A nanobody against an HxlR family regulator

The target is a transcriptional regulator of the HxlR family from Labilithrix luteola, and the sequence used here may be just one domain of it. The site is a short loop, with helices on either side and a pair of strands nearby.

Target sequence: MLIAVLEDGPLRFSEIGERIPSIGDRMLAARLKDLECRGVIARSVDAGPPVRVSYTLTDVGRGYKDVANALSKWGKMILESGGPCPKTSGAEAKGASSKAARPRRDD

Starting nanobody: QVQLVESGGGLVRTGGSLRLSCAASGSVSDIEFRKWYRQAPGLQREWIATIDRNDKLWYASSVEGRFTGSRENEETVYLYLNNLEPEDTAVYYCEVTLEYSTRRYWGQGTQVTVSS

Folding the sequences together gives this model.
Amino acid sequence: MLIAVLEDGPLRFSEIGERIPSIGDRMLAARLKDLECRGVIARSVDAGPPVRVSYTLTDVGRGYKDVANALSKWGKMILESGGPCPKTSGAEAKGASSKAARPRRDD
Amino acid sequence: QVQLVESGGGLVRTGGSLRLSCAASGSVSDIEFRKWYRQAPGLQREWIATIDRNDKLWYASSVEGRFTGSRENEETVYLYLNNLEPEDTAVYYCEVTLEYSTRRYWGQGTQVTVSS
Repeated sequence: MLIAVLEDGPLRFSEIGERIPSIGDRMLAARLKDLECRGVIARSVDAGPPVRVSYTLTDVGRGYKDVANALSKWGKMILESGGPCPKTSGAEAKGASSKAARPRRDD
Repeated sequence: QVQLVESGGGLVRTGGSLRLSCAASGSVSDIEFRKWYRQAPGLQREWIATIDRNDKLWYASSVEGRFTGSRENEETVYLYLNNLEPEDTAVYYCEVTLEYSTRRYWGQGTQVTVSS
């Protein structure tokens, strides 16, 4: 979700927060710090005045989209090729659980 | 607070070039980002380029190397579309965001049609 939001090029912290209304500022700051540490996003600082901070995807971050797309395609191929297997261990519910806030359209 | 007018669209053949312009009026000095998007029929709107107040540029991978942004002045930015292909056919939109606000301002768009 956070990576998908940054596909629109550079965004400020407040712009990211507005596009993910379900995430609080503290959680957003933690996720951005983690992604920056991993090299998935870059934090850009313009000294100002006023000081301006923006976030962008790195080349590594843009690669995540390709992986997610490939996993989705592969999952669809599995579902279409043979249908569901007989039960494995544990119960499998067929009903969709839709009570949580839904992801953004581009996840 | 800001009004945007895109222009420069038209019909071109494959391999052709166009220059789009985005003219802003109103609170122009407050603009933080000026972005270009496009939307082909039946598809979602796609981000393609951004220019910030310091003339730093970002491009989507789908257009990098073919499209070039530039600033004429505080009010007007350009997007040069080179080596156009039929897949570039879309309505092209300019969008701005201002300092201290997350509100997005949009133009009405300009049509680009690339014929084979």

Residues are numbered sequentially along each chain, without an antibody numbering scheme. The target's loop runs through Gly9, Pro10, Leu11 and Arg12. Its helices supply Asp8, Glu15 and Arg19, and its strands supply Arg52, Val53 and Ser54. Every structure and outcome here is a model's prediction, and none comes from the lab. All mutations are in the nanobody, and each variant is compared with the baseline, the best design up to that point.

We begin with p.Thr50Ser in CDR2 and p.Leu98Phe in CDR3, and this variant comes out ahead in the prediction. Ser50 rests against the target's Pro10 as threonine did, and Phe98 keeps the backbone hydrogen bond to the target's Arg12. Elsewhere in the nanobody, Phe33 gains contact with Arg12, while Tyr37 loses its hydrogen bond to the target's Asp8. This comparison alone cannot tell us which mutation matters. Both enter the baseline.

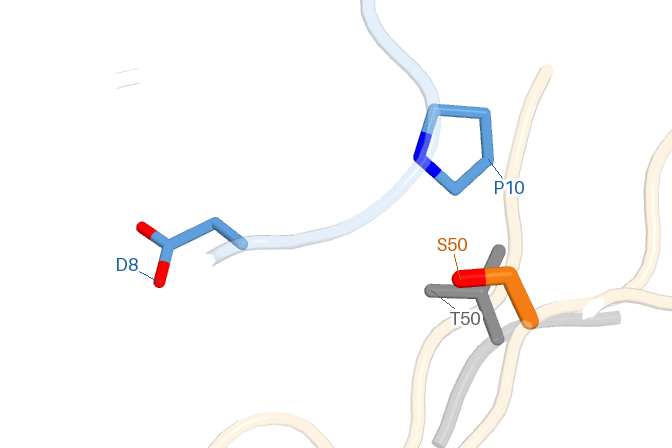
The p.Thr50Ser mutation near the target's Asp8 and Pro10, with the old side chain in gray, the new one in orange and target residues in blue. Dashes in these pictures mark polar contacts in a single prediction; the discussion ignores those that don't recur across predictions.

With p.Phe33Trp in CDR1, predicted binding is about the same. Phenylalanine lay against the target's Pro10 and Arg12. Tryptophan touches Pro10 and Ser54, and its ring NH can donate the new hydrogen bond to Glu15. However, the nanobody's Thr97 loses its own bond to Glu15, and Lys35 lets go of the target backbone at Asp8 and Pro10. Gains and losses may cancel, and we keep Phe33.

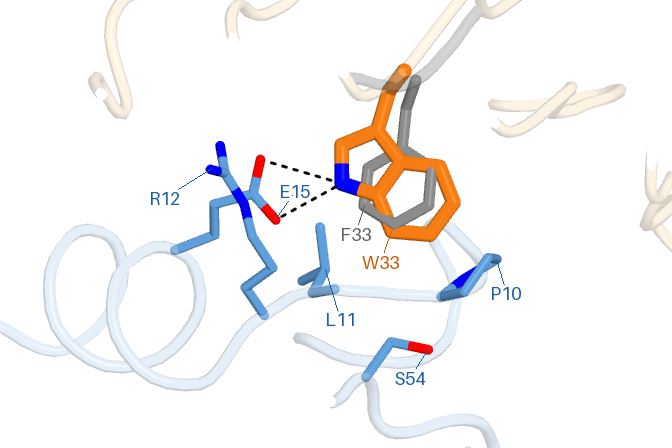
The p.Phe33Trp mutation with the target's Pro10, Leu11, Arg12, Glu15 and Ser54.

Next door, p.Glu32Arg is predicted to improve binding. Glutamate touched the target's Arg12 and formed a salt bridge with its Arg52. Arginine lies against both of those positive side chains and hydrogen bonds to the backbone of the target's Val53, while the nanobody's Phe33 loses contact with Arg12. Charge alone would argue against this change, but arginines can stack through their flat guanidinium groups, and that packing, with the longer reach, may outweigh the repulsion. Arg32 joins the baseline.

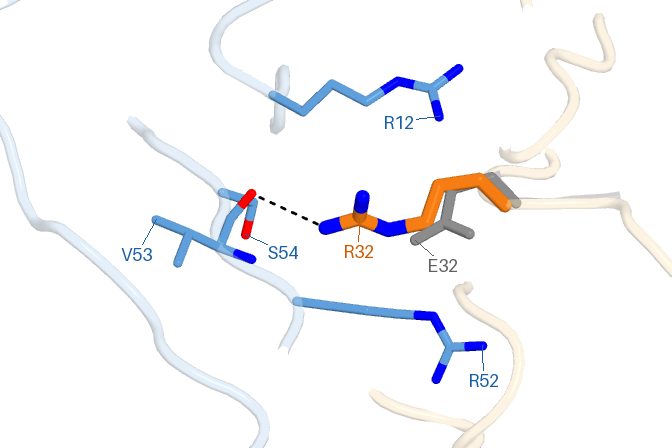
The p.Glu32Arg mutation with the target's Arg12, Arg52, Val53 and Ser54.

In CDR2, p.Arg53Val outperforms the baseline in silico. The old arginine put a positive charge beside the target's Arg52, whereas valine makes an uncharged packing contact with it. Relief of repulsion is a likely explanation, which suggests that the cost of a charge depends on exactly where it sits. We carry the nanobody's Val53 forward.

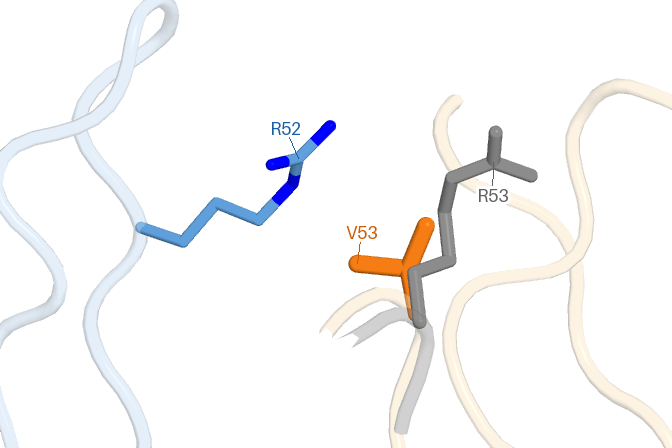
The p.Arg53Val mutation beside the target's Arg52.

In CDR3, p.Glu99Lys makes the nanobody far less likely to bind, by the model. Glu99 had a salt bridge to the target's Arg52 and a backbone hydrogen bond to its Arg12. The variant cannot be placed reliably, so there are no new contacts to read. Plausibly, lysine turns an attraction into a repulsion, and Glu99 stays.

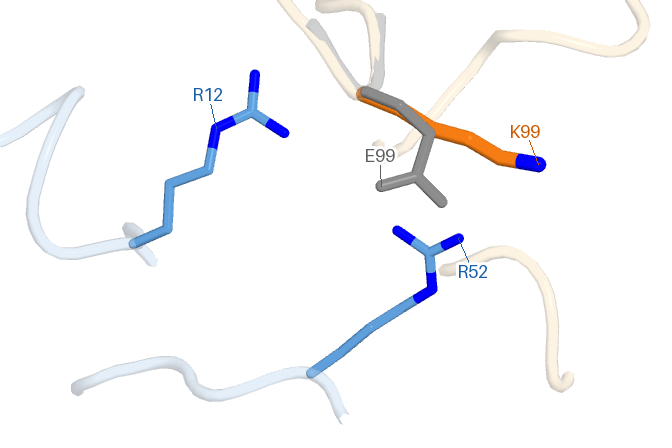
The p.Glu99Lys mutation with the target's Arg12 and Arg52.

The reversion p.Arg32Glu comes out far behind in the prediction. It restores the salt bridge to the target's Arg52, but gives up the packing against that residue and the bond to the target's Val53 backbone. The nanobody's Phe33 also loses touch with the target's Glu15, and Lys35 no longer lies against Pro10. A salt bridge at this position seems a poor substitute for the fit of arginine, which we retain.

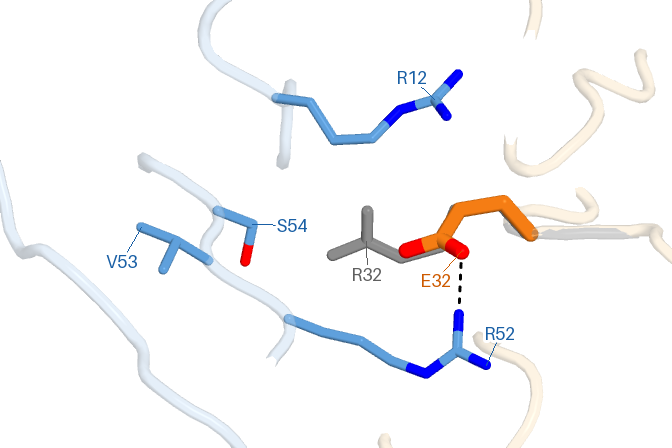
The p.Arg32Glu mutation with the target's Arg12, Arg52, Val53 and Ser54.

The reversion p.Ser50Thr leaves predicted binding essentially unchanged. Either side chain sits against the target's Pro10. The nanobody's Arg32 loses its bond to the target backbone and Lys35 its packing against Pro10, so neither contact appears essential by itself. Ser50 stays, but the result suggests that Phe98 supplied the earlier gain, although the surrounding sequence has since changed.

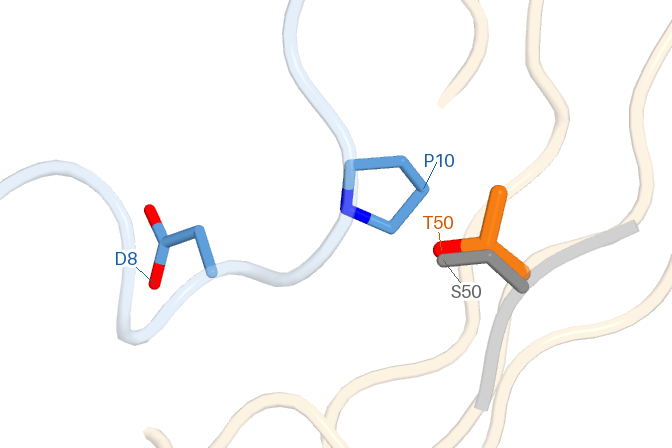
The p.Ser50Thr mutation near the target's Asp8 and Pro10.

Combining p.Phe33Trp with p.Ser50Thr comes out roughly level in the prediction. Where phenylalanine touched the target's Pro10 and Glu15, tryptophan touches Pro10, Leu11 and Ser54 and hydrogen bonds to Glu15, while Thr50 remains against Pro10. In the nanobody, Tyr37 regains its bond to the target's Asp8, but Thr97 and Arg32 lose their hydrogen bonds and Lys35 loses its packing. Again this looks like an even trade, and the baseline stands.

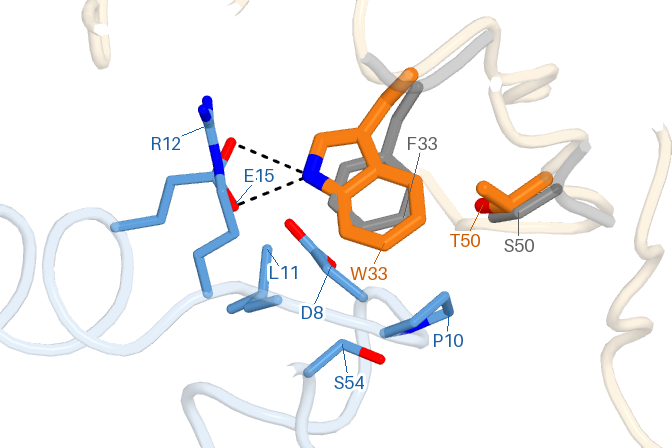
The p.Phe33Trp and p.Ser50Thr mutations with the target's Asp8, Pro10, Leu11, Arg12, Glu15 and Ser54.

For p.Lys35Leu in CDR1, predicted binding is much weaker. Lysine lay against the target's Pro10 and hydrogen bonded to the backbone of Asp8 and Pro10, despite the nearby positive charge of Arg19. With leucine, the model finds no dependable arrangement of the complex. An earlier Trp33 variant lost those bonds without penalty, so the damage may involve lysine's length and charge as well. We keep Lys35.

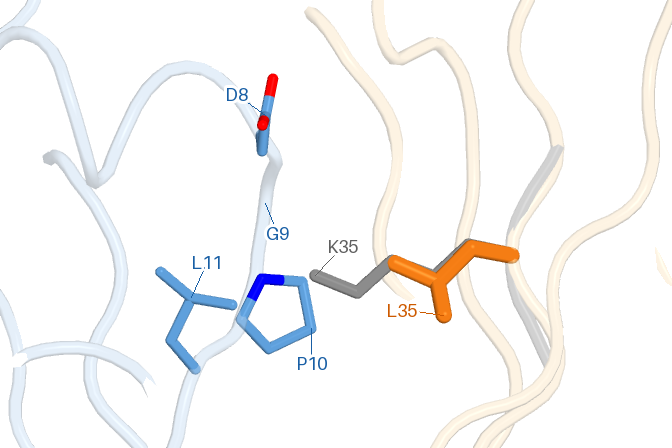
The p.Lys35Leu variant laid onto the earlier design's pose, with the target's Asp8, Gly9, Pro10 and Leu11.

Together, p.Arg32Glu and p.Phe33Trp underperform badly in silico. Glu32 forms a salt bridge, this time to the target's Arg12, but loses arginine's contacts with the target's Arg52 and Val53. Trp33 keeps contact with Pro10, reaches Ser54 and bonds to Glu15, while the nanobody's Lys35 loses its hold on the target loop. Since Glu32 alone was costly and Trp33 alone was neutral, the glutamate is the likelier cause. Neither is adopted.

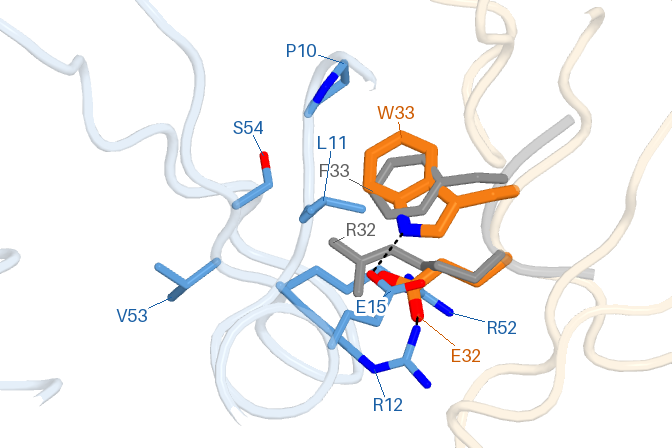
The p.Arg32Glu and p.Phe33Trp mutations with the target's Pro10, Arg12, Glu15, Arg52, Val53 and Ser54.

Pairing p.Arg32Glu with p.Arg104His in CDR3 is predicted to impair binding severely. In the baseline, Arg104 forms a salt bridge with the target's Asp8, though it also sits near Arg19. Histidine is shorter and mostly neutral, so it would struggle to keep that bridge, but the modelled complex is too uncertain to check. Glu32 could account for the loss by itself, leaving the effect of His104 unknown. Both arginines remain.

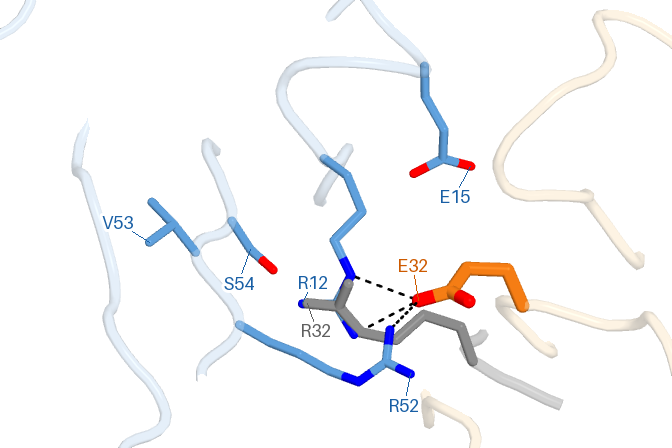
The p.Arg32Glu mutation with the target's Arg12, Glu15, Arg52, Val53 and Ser54.

With p.Glu99Asp, the nanobody is less likely to bind, by the model. Aspartate keeps both the salt bridge to the target's Arg52 and the backbone bond to its Arg12, so the contacts do not explain the drop. Perhaps the shorter side chain reaches its partner with poorer geometry. We stay with glutamate.

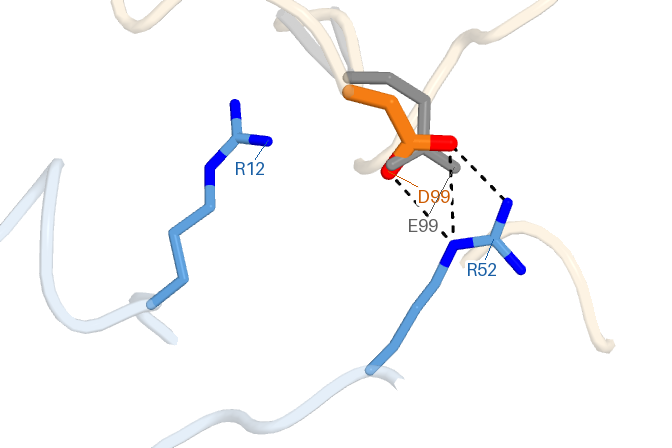
The p.Glu99Asp mutation with the target's Arg12 and Arg52.

The variant with p.Phe33Trp and p.Glu99Lys falls far behind in the prediction. Lys99 keeps the backbone bond to the target's Arg12, but the salt bridge to Arg52 is gone. Trp33 again touches the target's Pro10, Leu11 and Ser54 and bonds to Glu15, while the nanobody's Arg32 and Thr97 lose their hydrogen bonds and Lys35 its packing. Those last losses also occurred in a neutral variant, which points to the charge reversal as the problem. The baseline is unchanged.

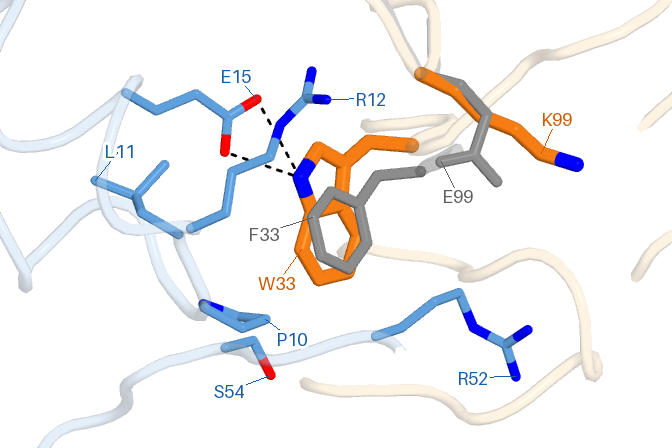
The p.Phe33Trp and p.Glu99Lys mutations with the target's Pro10, Leu11, Arg12, Glu15, Arg52 and Ser54.

Predicted binding is far weaker with p.Phe98Asp, and no trustworthy complex emerges. Phe98 meets the target's Arg12 through a backbone hydrogen bond, which aspartate could in principle make too, so that contact offers no explanation. Leucine and phenylalanine both support a modelled interface, hinting that a hydrophobic side chain helps hold CDR3 in shape. Phe98 is retained.

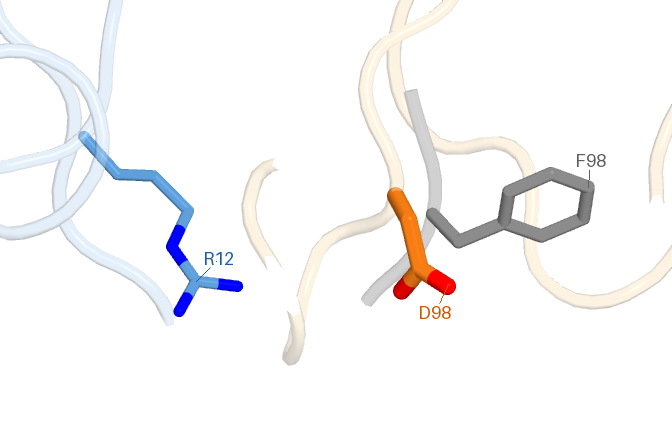
The p.Phe98Asp mutation near the target's Arg12.

Further along CDR3, p.Ser101Pro is predicted to impair binding greatly. Ser101 also had a backbone hydrogen bond to the target's Arg12, and the variant has no convincing placement. Proline lacks a backbone NH and restricts the chain's shape, either of which could disturb the way this loop meets the target. Serine stays.

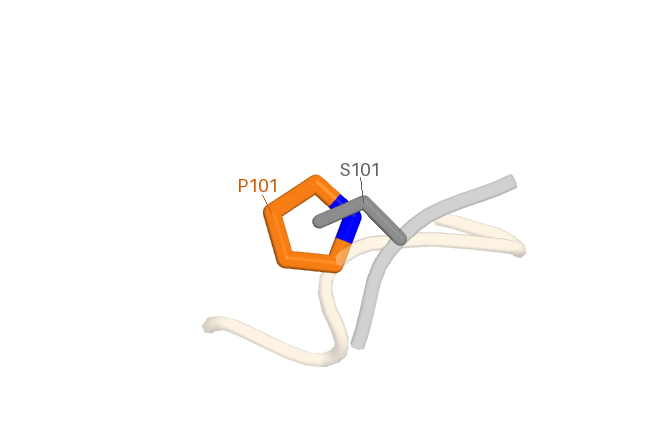
The p.Ser101Pro mutation, with no target residue close enough to be drawn.

In CDR1, p.Lys35Val underperforms by a wide margin in silico, and the model cannot settle on a binding mode. Like leucine, valine has neither the reach nor the charged tip that lysine extends to the target backbone at Asp8 and Pro10. Together they suggest that a hydrophobic side chain is not enough here, so Lys35 remains.

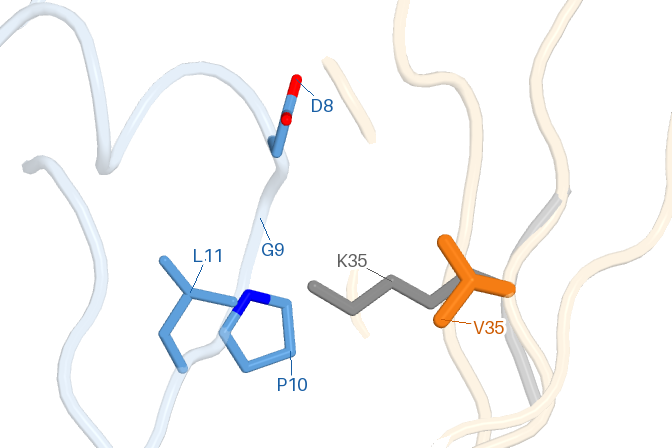
The p.Lys35Val variant laid onto the earlier design's pose, with the target's Asp8, Gly9, Pro10 and Leu11.

With p.Phe33His, the nanobody is much less likely to bind, by the model. Phenylalanine lay against the target's Pro10 and Glu15, while the histidine variant yields no reliable interface. Since tryptophan is tolerated, the smaller, more polar ring may simply cover Pro10 too poorly. We keep Phe33.

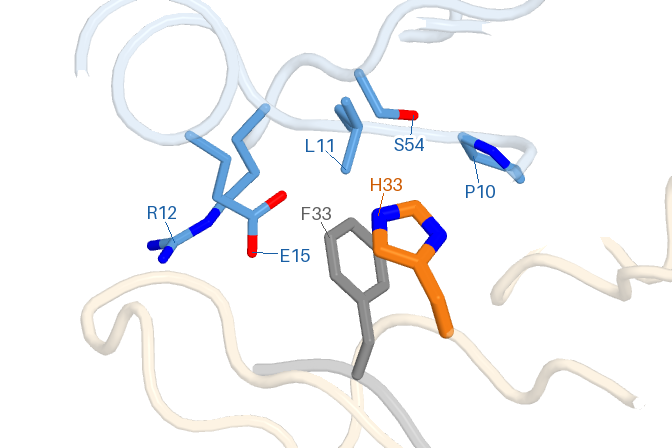
The p.Phe33His mutation with the target's Pro10, Leu11, Arg12, Glu15 and Ser54.

The best design overall therefore carries p.Glu32Arg, p.Thr50Ser, p.Arg53Val and p.Leu98Phe. It comes out far ahead of the starting nanobody in the prediction, with moderate confidence in the modelled interface.

Final nanobody: QVQLVESGGGLVRTGGSLRLSCAASGSVSDIRFRKWYRQAPGLQREWIASIDVNDKLWYASSVEGRFTGSRENEETVYLYLNNLEPEDTAVYYCEVTFEYSTRRYWGQGTQVTVSS

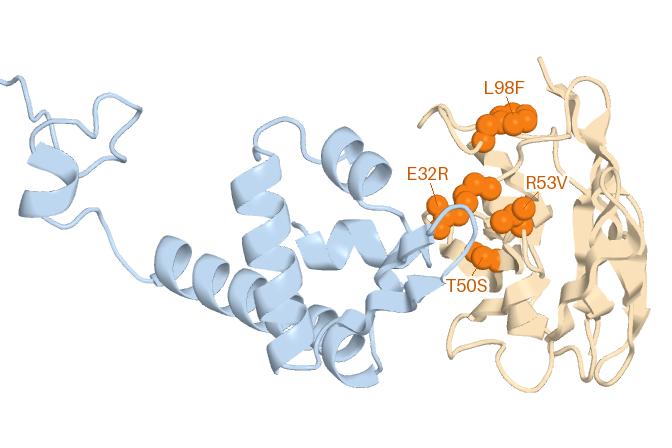
The whole final complex, with the target in pale blue, the nanobody in pale orange and the side chains that differ from the start as orange spheres.

So what does this target want from a binder? Around its Pro10, the predictions favor a large aromatic ring at nanobody position 33, either phenylalanine or tryptophan, with serine or threonine at 50 and lysine at 35 reaching the target backbone. The nanobody's Trp47 and Trp58 also line this patch, though neither was varied.

Around the target's Arg12 and Arg52, the predictions favor a different answer at each nanobody position: arginine at 32 to lie against them, an uncharged valine at 53, and glutamate at 99 for the salt bridge, in preference to the shorter aspartate. CDR3 holds Arg12 through backbone hydrogen bonds, and it does best with hydrophobic phenylalanine at 98 and serine at 101.

The choices they disfavor are glutamate at 32, histidine at 33, leucine or valine at 35, arginine at 53, aspartate at 98, lysine at 99 and proline at 101. In these models, opposite charges pay off only where the side chain also suits the position.